The binder covered a stretch of β-strands and neighbouring loops on a DUF6916 domain-containing protein from Pseudomonadota, a surface mixing aromatic, aliphatic and polar side chains. None of these designs was made or assayed; every structure and binding effect was computed.

Target sequence: MSLTLTQARAALDSGFVLDLTPPLTLWLREVNPVTGPGEAFSMIFHAPAEPALSQQTYRLRHETLGEQWLFLVPLSEGGEGAVYEALFNN

Starting minibinder, 79 residues: MNEEEFEKFKEKLFERVIEYFNLESEDDLTDEELEVLTSLGEDRFKEPYEIFETEEEIIDQVLLYFYVYLKRNGSKLAR

Predicted starting complex, target first:
């Protein structure tokens, strides 16, 4: 269930599907290394403004990475749609 | 999960944050920062057990999310 930075970068601009009714696709738009507690990186997802996801862990499916459990934090960014961040330790 | 378990978790989380940022106490954080940290900790702590994480791993994740929050908001703590 762990992701590497290399795997995340390879998944840029691909869809991660949350199994709602109807399904919601989160599009991975950024992968940013993080220098802080441990080796880490952030994944920034873009999605439609609705449905708005709350701050919690979601099970997402990806065509090549399979099932990913990600704690998503909504970000207050300007513009259309919603933005979410998930963080990964390597 | 009950209030007692969350309070014990919160104590450990705050101890880890104080240690990592070399603070004297939680009073070195703003009210907004304390609210964000508490929210991150609470929301992450509530997760179902199908995730194979220990309390220490959860604390490490919360610390990481809090660090990134601080950095995004220009805090001197997250240089």

Each variant was built on the incumbent, the best design so far, and compared with it. Swapped residues belong to the binder, and the residues they touched belong to the target.

## Variant 1: D43→Q, L63→I

D43, in helix 2, hydrogen-bonded to Q55 and lay against Q55 and F71; L63, in helix 3, rested on P37. For this variant, the predicted affinity declined sharply. Q43 kept the aspartate's contacts, but I63 left P37, and binder S39 lost its bond to Q55. Isoleucine's branch near the backbone may have fitted the proline poorly.

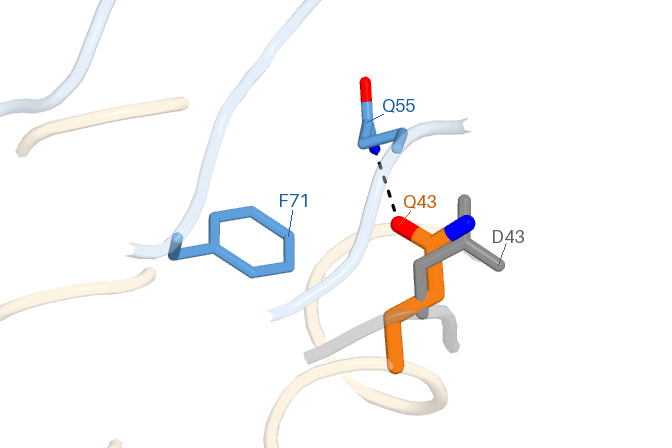
D43→Q beside target Q55 and F71, with the old side chain gray, the new one orange and target residues blue. Throughout, dashed lines are the polar contacts of just the one model drawn; the text counts only contacts that most of the models share.

## Variant 2: D43→H, Y65→V

D43 held Q55, while Y65, in helix 3, covered F71, V73, A86 and L87 and hydrogen-bonded to the backbone of F71 and L87. The bottom line was far poorer predicted binding. No reliable pose emerged. Valine lacks both tyrosine's ring and its hydroxyl, a plausible cause, though histidine may have contributed.

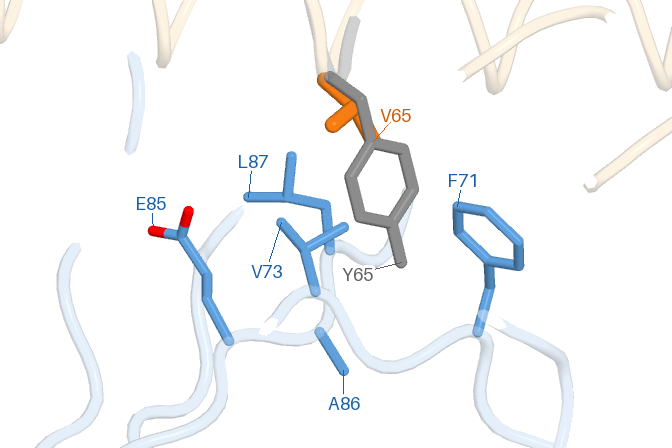
Y65→V laid onto the earlier pose, with target F71, V73, A86 and L87.

## Variant 3: L40→A, E47→R

L40, in helix 2, grazed Q55, F71 and V73; loop residue E47 lay against T57, hydrogen-bonding to its side chain and backbone. Under these swaps, modelled affinity moved far downward. Neither replacement held a contact. Binder S39 and D43 released Q55, and D43 bonded to T57 instead, suggesting that helix 2 had slipped.

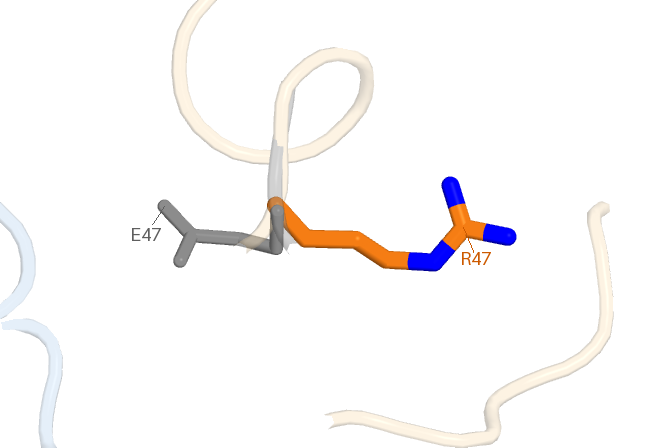
E47→R with the old binder laid onto the new pose; no target residue is near enough to draw.

## Variant 4: S39→T, R72→K

S39, in helix 2, hydrogen-bonded to Q55; R72, in helix 3, lay on L75 and formed a salt bridge with E85. The model indicated impaired binding. T39 only brushed Q55, and K72 kept the bridge but left L75. Preserving the hydroxyl and the charge apparently did not preserve the fit.

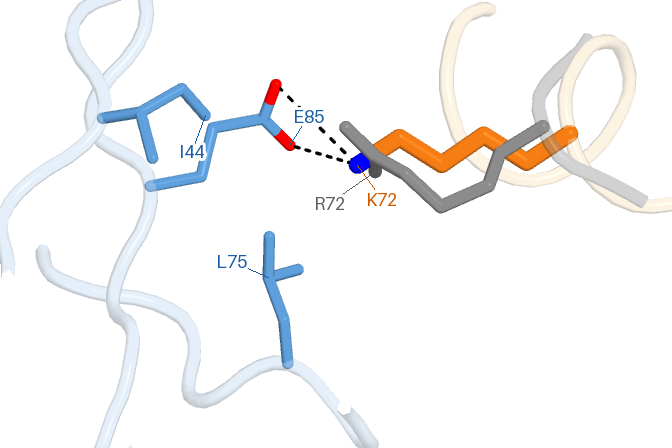
R72→K with target I44, L75 and E85.

## Variant 5: S39→Y, Y67→N

S39 bonded to Q55, while Y67, in helix 3, lay along T35, G36 and P37 and hydrogen-bonded to the T35 backbone. The expected affinity declined steeply, and the model found no dependable pose. Tyrosine may have crowded Q55, and asparagine offered no ring to cover the loop.

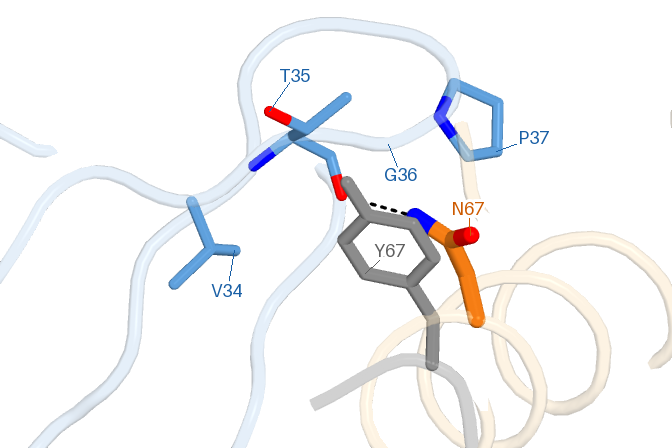
Y67→N with target V34, T35, G36 and P37.

## Variant 6: L40→Y, L64→V

L40 made only glancing contacts, and L64, in helix 3, sat against P37, A40 and L87. The upshot was poorer computed binding. Y40 settled on Q55 and V73, V64 exchanged target A40 for N89, and binder E47 lost its bond to the T57 backbone. Enlarging one side chain and shrinking the other may have shifted the binder's seating.

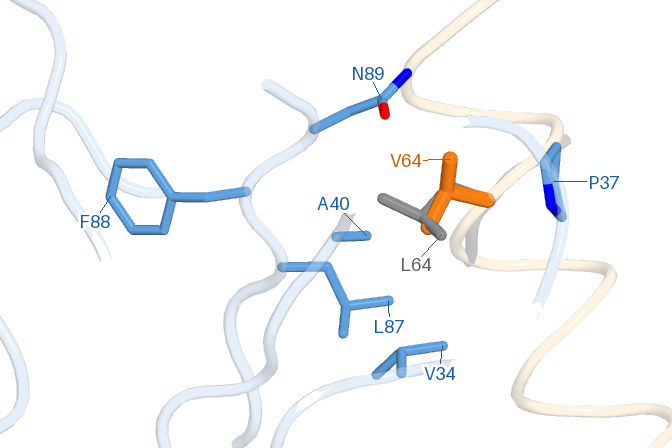
L64→V with target P37, A40, L87 and N89.

## Variant 7: I58→T, V68→R

Within helix 3, I58 had no lasting target contact and V68 touched V34 and L87. Under this pair, predicted affinity scarcely moved, and the incumbent stayed. T58 remained clear of the target. R68 kept valine's partners, presumably through its aliphatic stem, and added a salt bridge to E85. Binder Y67 lost its bond to T35, perhaps offsetting that gain.

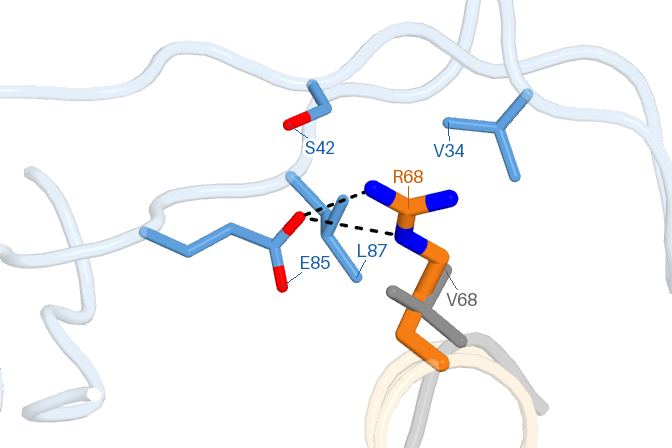
V68→R with target V34, E85 and L87.

## Variant 8: D43→Q, L63→V

D43 engaged Q55 and F71, and L63 touched P37. The model reported severely impaired binding. As in variant 1, Q43 kept its partners while the P37 contact at position 63 and binder S39's bond to Q55 disappeared. Both variants combined glutamine with a β-branched residue, so the blame could not be divided.

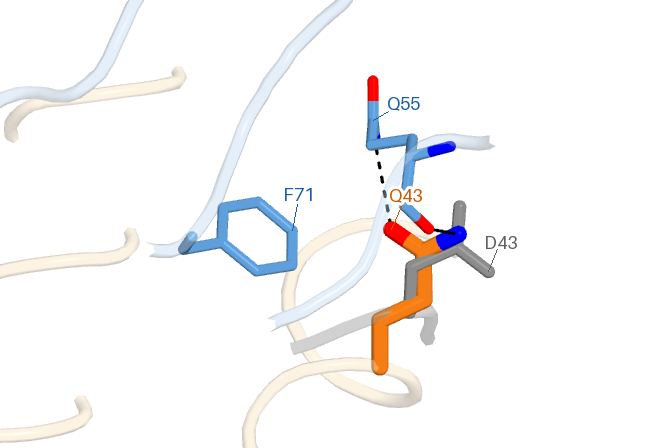
D43→Q with target Q55 and F71.

## Variant 9: L40→I, R44→L

L40 skimmed Q55, F71 and V73, and R44, also in helix 2, lay on F71. For this variant, the predicted affinity improved, and it became the incumbent. I40 stayed peripheral, L44 retained F71, and binder I51 gained W69, although binder E47 loosened from T57. Leucine plausibly covered the aromatic ring without the cost of partly burying a charge, but neither swap was tried alone.

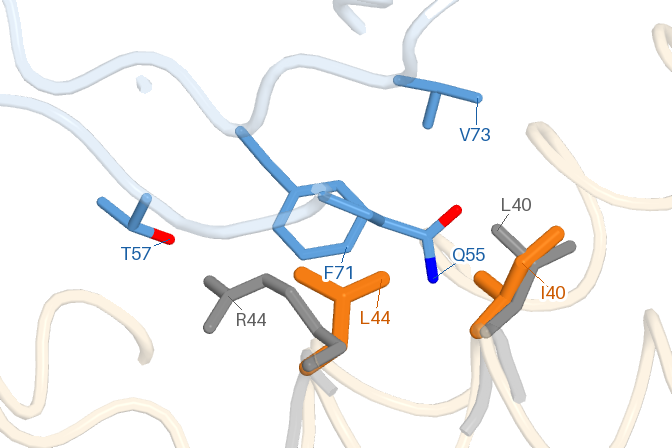
L40→I and R44→L with target Q55, T57, F71 and V73.

## Variant 10: I51→V, Y69→W

Loop residue I51 rested on target W69; binder Y69, in helix 3, had no steady partner. The bottom line was poorer modelled binding. V51 hardly reached the target's tryptophan, the new ring at 69 found nothing, and binder V68 left V34. Valine may have been too short with the loop in this arrangement.

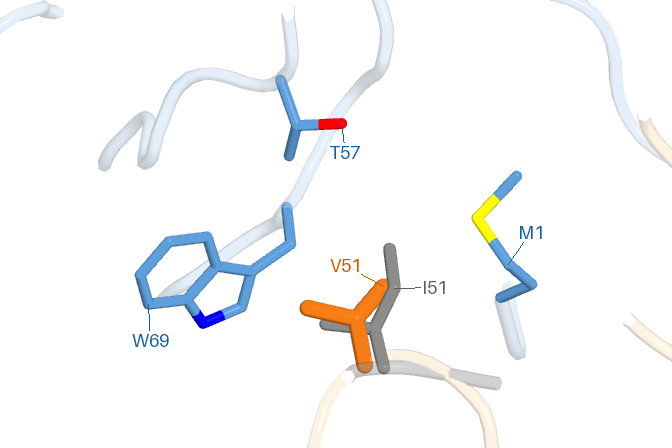
I51→V with target M1, T57 and W69.

## Variant 11: I51→V, V68→S

I51 touched W69, and V68 touched V34 and L87. Under these swaps, computed affinity moved downward. V51 lost contact, and binder Y49 left T57 and W69. S68 hydrogen-bonded to E85, which probably did not repay the nonpolar cover it gave up.

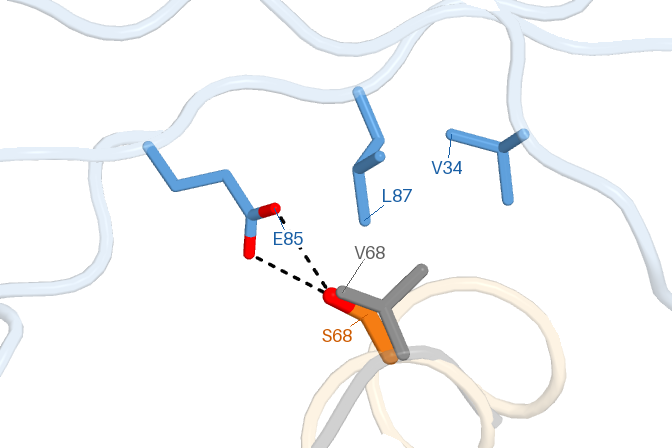
V68→S with target V34, E85 and L87.

## Variant 12: L29→F, I51→V

L29, in a loop, made no steady target contact, and I51 lay on W69. The model again indicated impaired binding. F29 stayed off the target, V51 only grazed W69, and binder Y49 left T57 as E47 regained it. Weaker cover of W69 was the thread shared with the previous two variants.

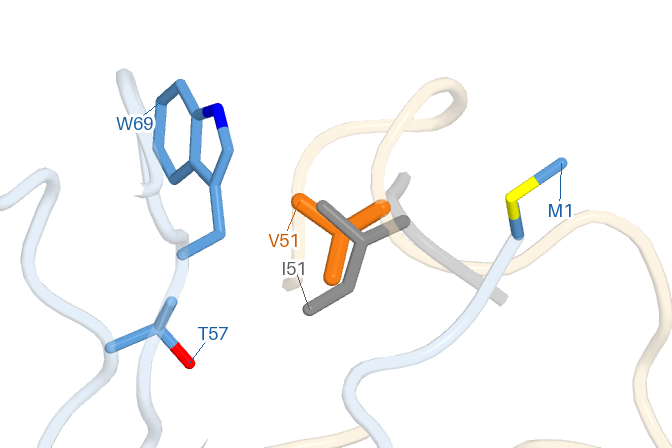
I51→V with target M1, T57 and W69.

## Variant 13: E47→S, Q61→K

E47 by now only brushed T57; Q61, in helix 3, hydrogen-bonded to N89 and the L87 backbone. The expected affinity improved, and both swaps were carried forward. S47 bonded to T57, while K61 kept only the L87 bond. Binder P48 took over from Y49 on W69, and binder Y67 lost its bond to T35. The short serine may have let the loop reseat, though lysine's share was unresolved.

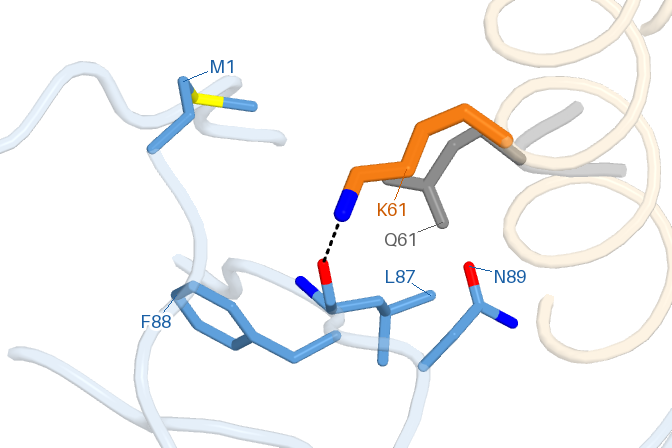
Q61→K with target L87, F88 and N89.

## Variant 14: I40→V, R72→V

I40 lightly touched Q55 and F71, while R72 contacted L75 and paired with E85. The net result was poorer predicted binding. V40 settled on F71, but V72 reached nothing. Losing the salt bridge and the L75 contact seemed the likelier cause.

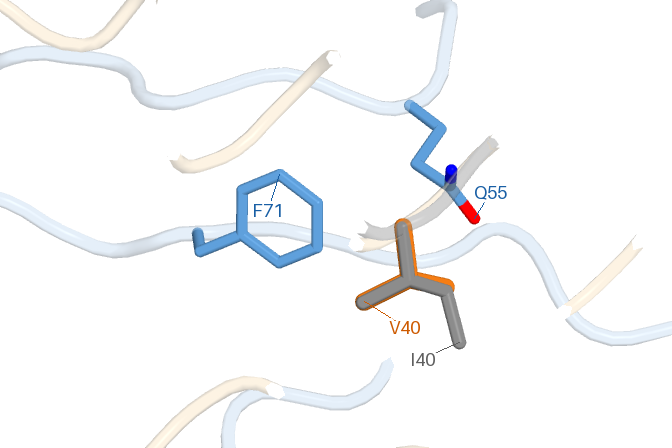
I40→V with target Q55 and F71.

## Variant 15: F6→W, I51→V

F6, in helix 1, had no steady target contact; I51 now touched M1 and W69. Under this pair, modelled affinity moved upward, giving a new incumbent. W6 stayed off the target, but V51 sat on T57 and W69. Binder E50 joined it on W69, and binder Y67 and K71 lay against T35. Valine may have suited the loop as rearranged in variant 13, or W6 may have acted through the fold.

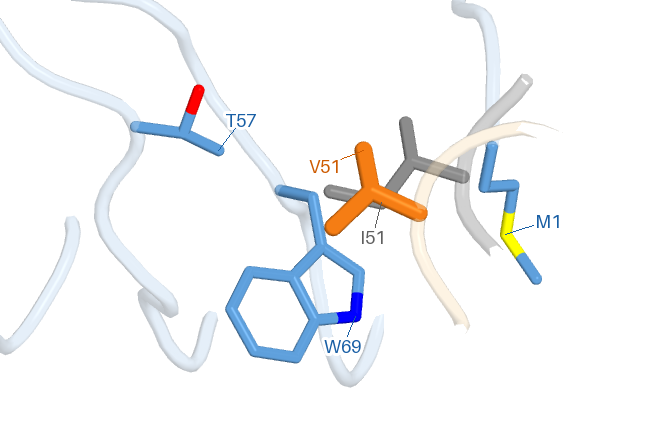
I51→V with target M1, T57 and W69.

## Variant 16: Y20→I, L44→W

Y20, in helix 1, rested on P37, and L44 on F71. The model gave heavily impaired binding. I20 missed P37. W44 kept F71, but binder S39 released Q55 and binder V51 left T57 and W69. The bulky indole may have wedged that side open, compounding the loss of tyrosine's ring against the proline.

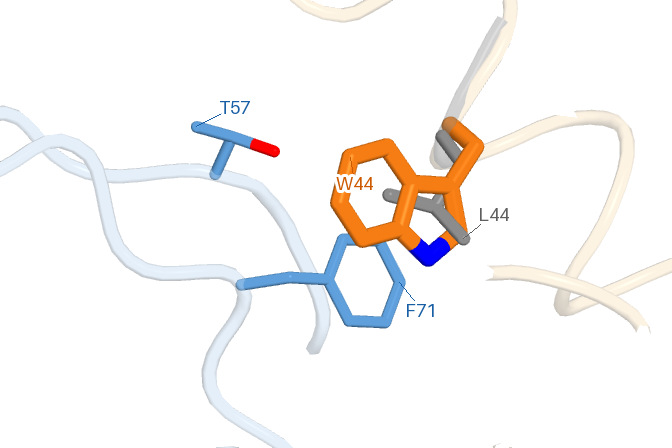
L44→W with target T57 and F71.

## Variant 17: K61→M, R72→W

K61 hydrogen-bonded to the L87 backbone, and R72 paired with E85. For this variant, the computed affinity declined. M61 merely skimmed L87 and N89, and W72 skimmed E85. Methionine cannot donate lysine's hydrogen bond and tryptophan carries no charge, which probably explained the drop.

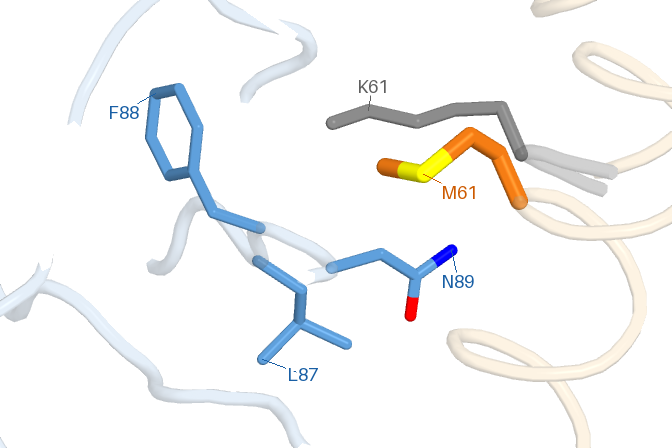
K61→M with target L87, F88 and N89.

## Variant 18: I40→L, D60→S

I40 brushed Q55 and F71; D60, in helix 3, had no regular partner. The bottom line was essentially unaffected predicted binding, so the incumbent remained. L40 lay on F71 and S60 grazed N89. The result hinted, without isolating it, that R44→L had mattered more than L40→I in variant 9.

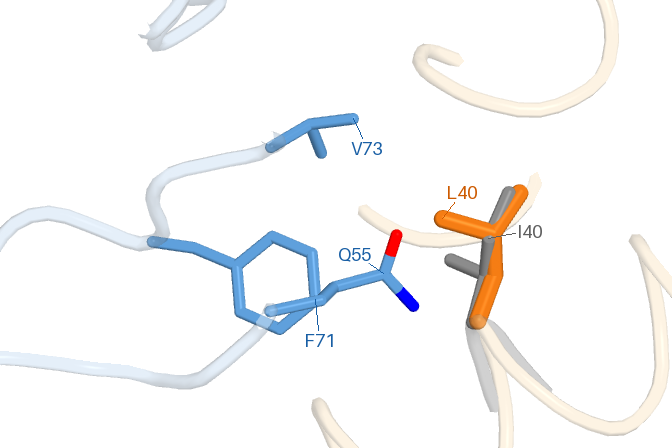
I40→L with target Q55, F71 and V73.

## Variant 19: L64→K, Y65→R

L64 lay on L87 and F88, while Y65 spanned F71, V73, A86 and L87 and bonded to the target backbone. Under these swaps, expected affinity moved far downward, with no trustworthy pose. Adjacent positive charges on a largely nonpolar patch were probably too costly to bury.

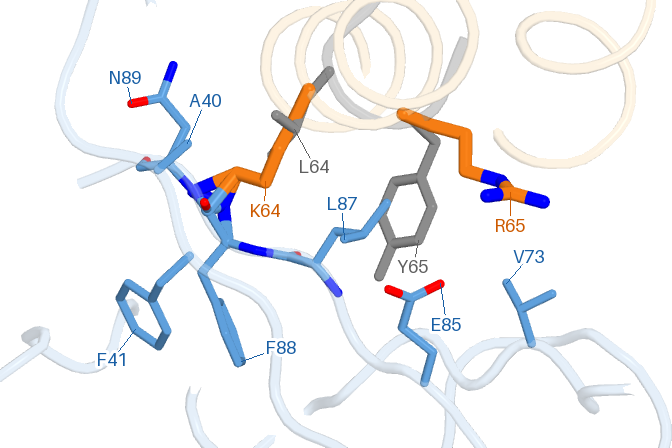
L64→K and Y65→R with target V73, E85, L87 and F88.

## The resulting design

The best design was variant 15, carrying F6→W, L40→I, R44→L, E47→S, I51→V and Q61→K. Its predicted binding was far better than the starting design's, and its interface was modelled with confidence.

Final sequence: MNEEEWEKFKEKLFERVIEYFNLESEDDLTDEELEVLTSIGEDLFKSPYEVFETEEEIIDKVLLYFYVYLKRNGSKLAR

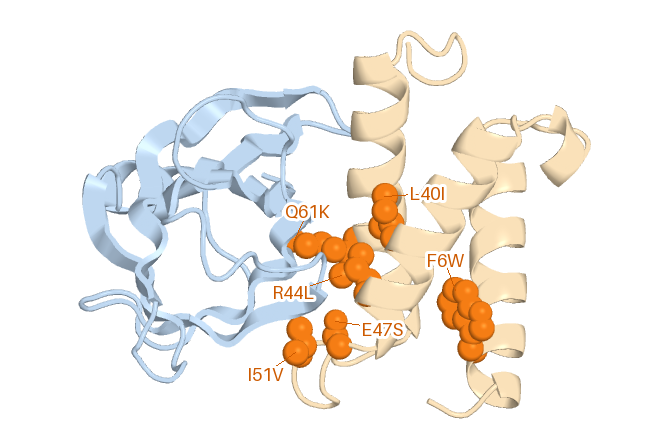
The final complex, with the target pale blue, the binder pale orange and side chains differing from the start as orange spheres.

## What the target favored

The predictions favored a nonpolar centre on binder helix 3: tyrosine at 65, covering target F71, V73, A86 and L87 and bonding to the backbone, with leucine at 64 and valine at 68 against L87. Around target P37, they favored tyrosines at binder 20 and 67 and leucine at 63.

Along the polar rim, they favored binder S39 and D43 for target Q55, S47 for T57, K61 for the L87 backbone and R72 for E85. Leucine at binder 44 suited target F71, and binder P48, E50 and V51 covered target W69, though valine at 51 was favored only alongside S47, K61 and W6. Binder 40 appeared to accept leucine or isoleucine.

Since swaps came in pairs, these preferences remained inferences. The predictions argued against removing the contacting tyrosines, placing charges at binder 64 and 65, combining Q43 with a β-branched residue at 63, adding bulky rings at 39 or 44, and giving up the positive charge facing target E85.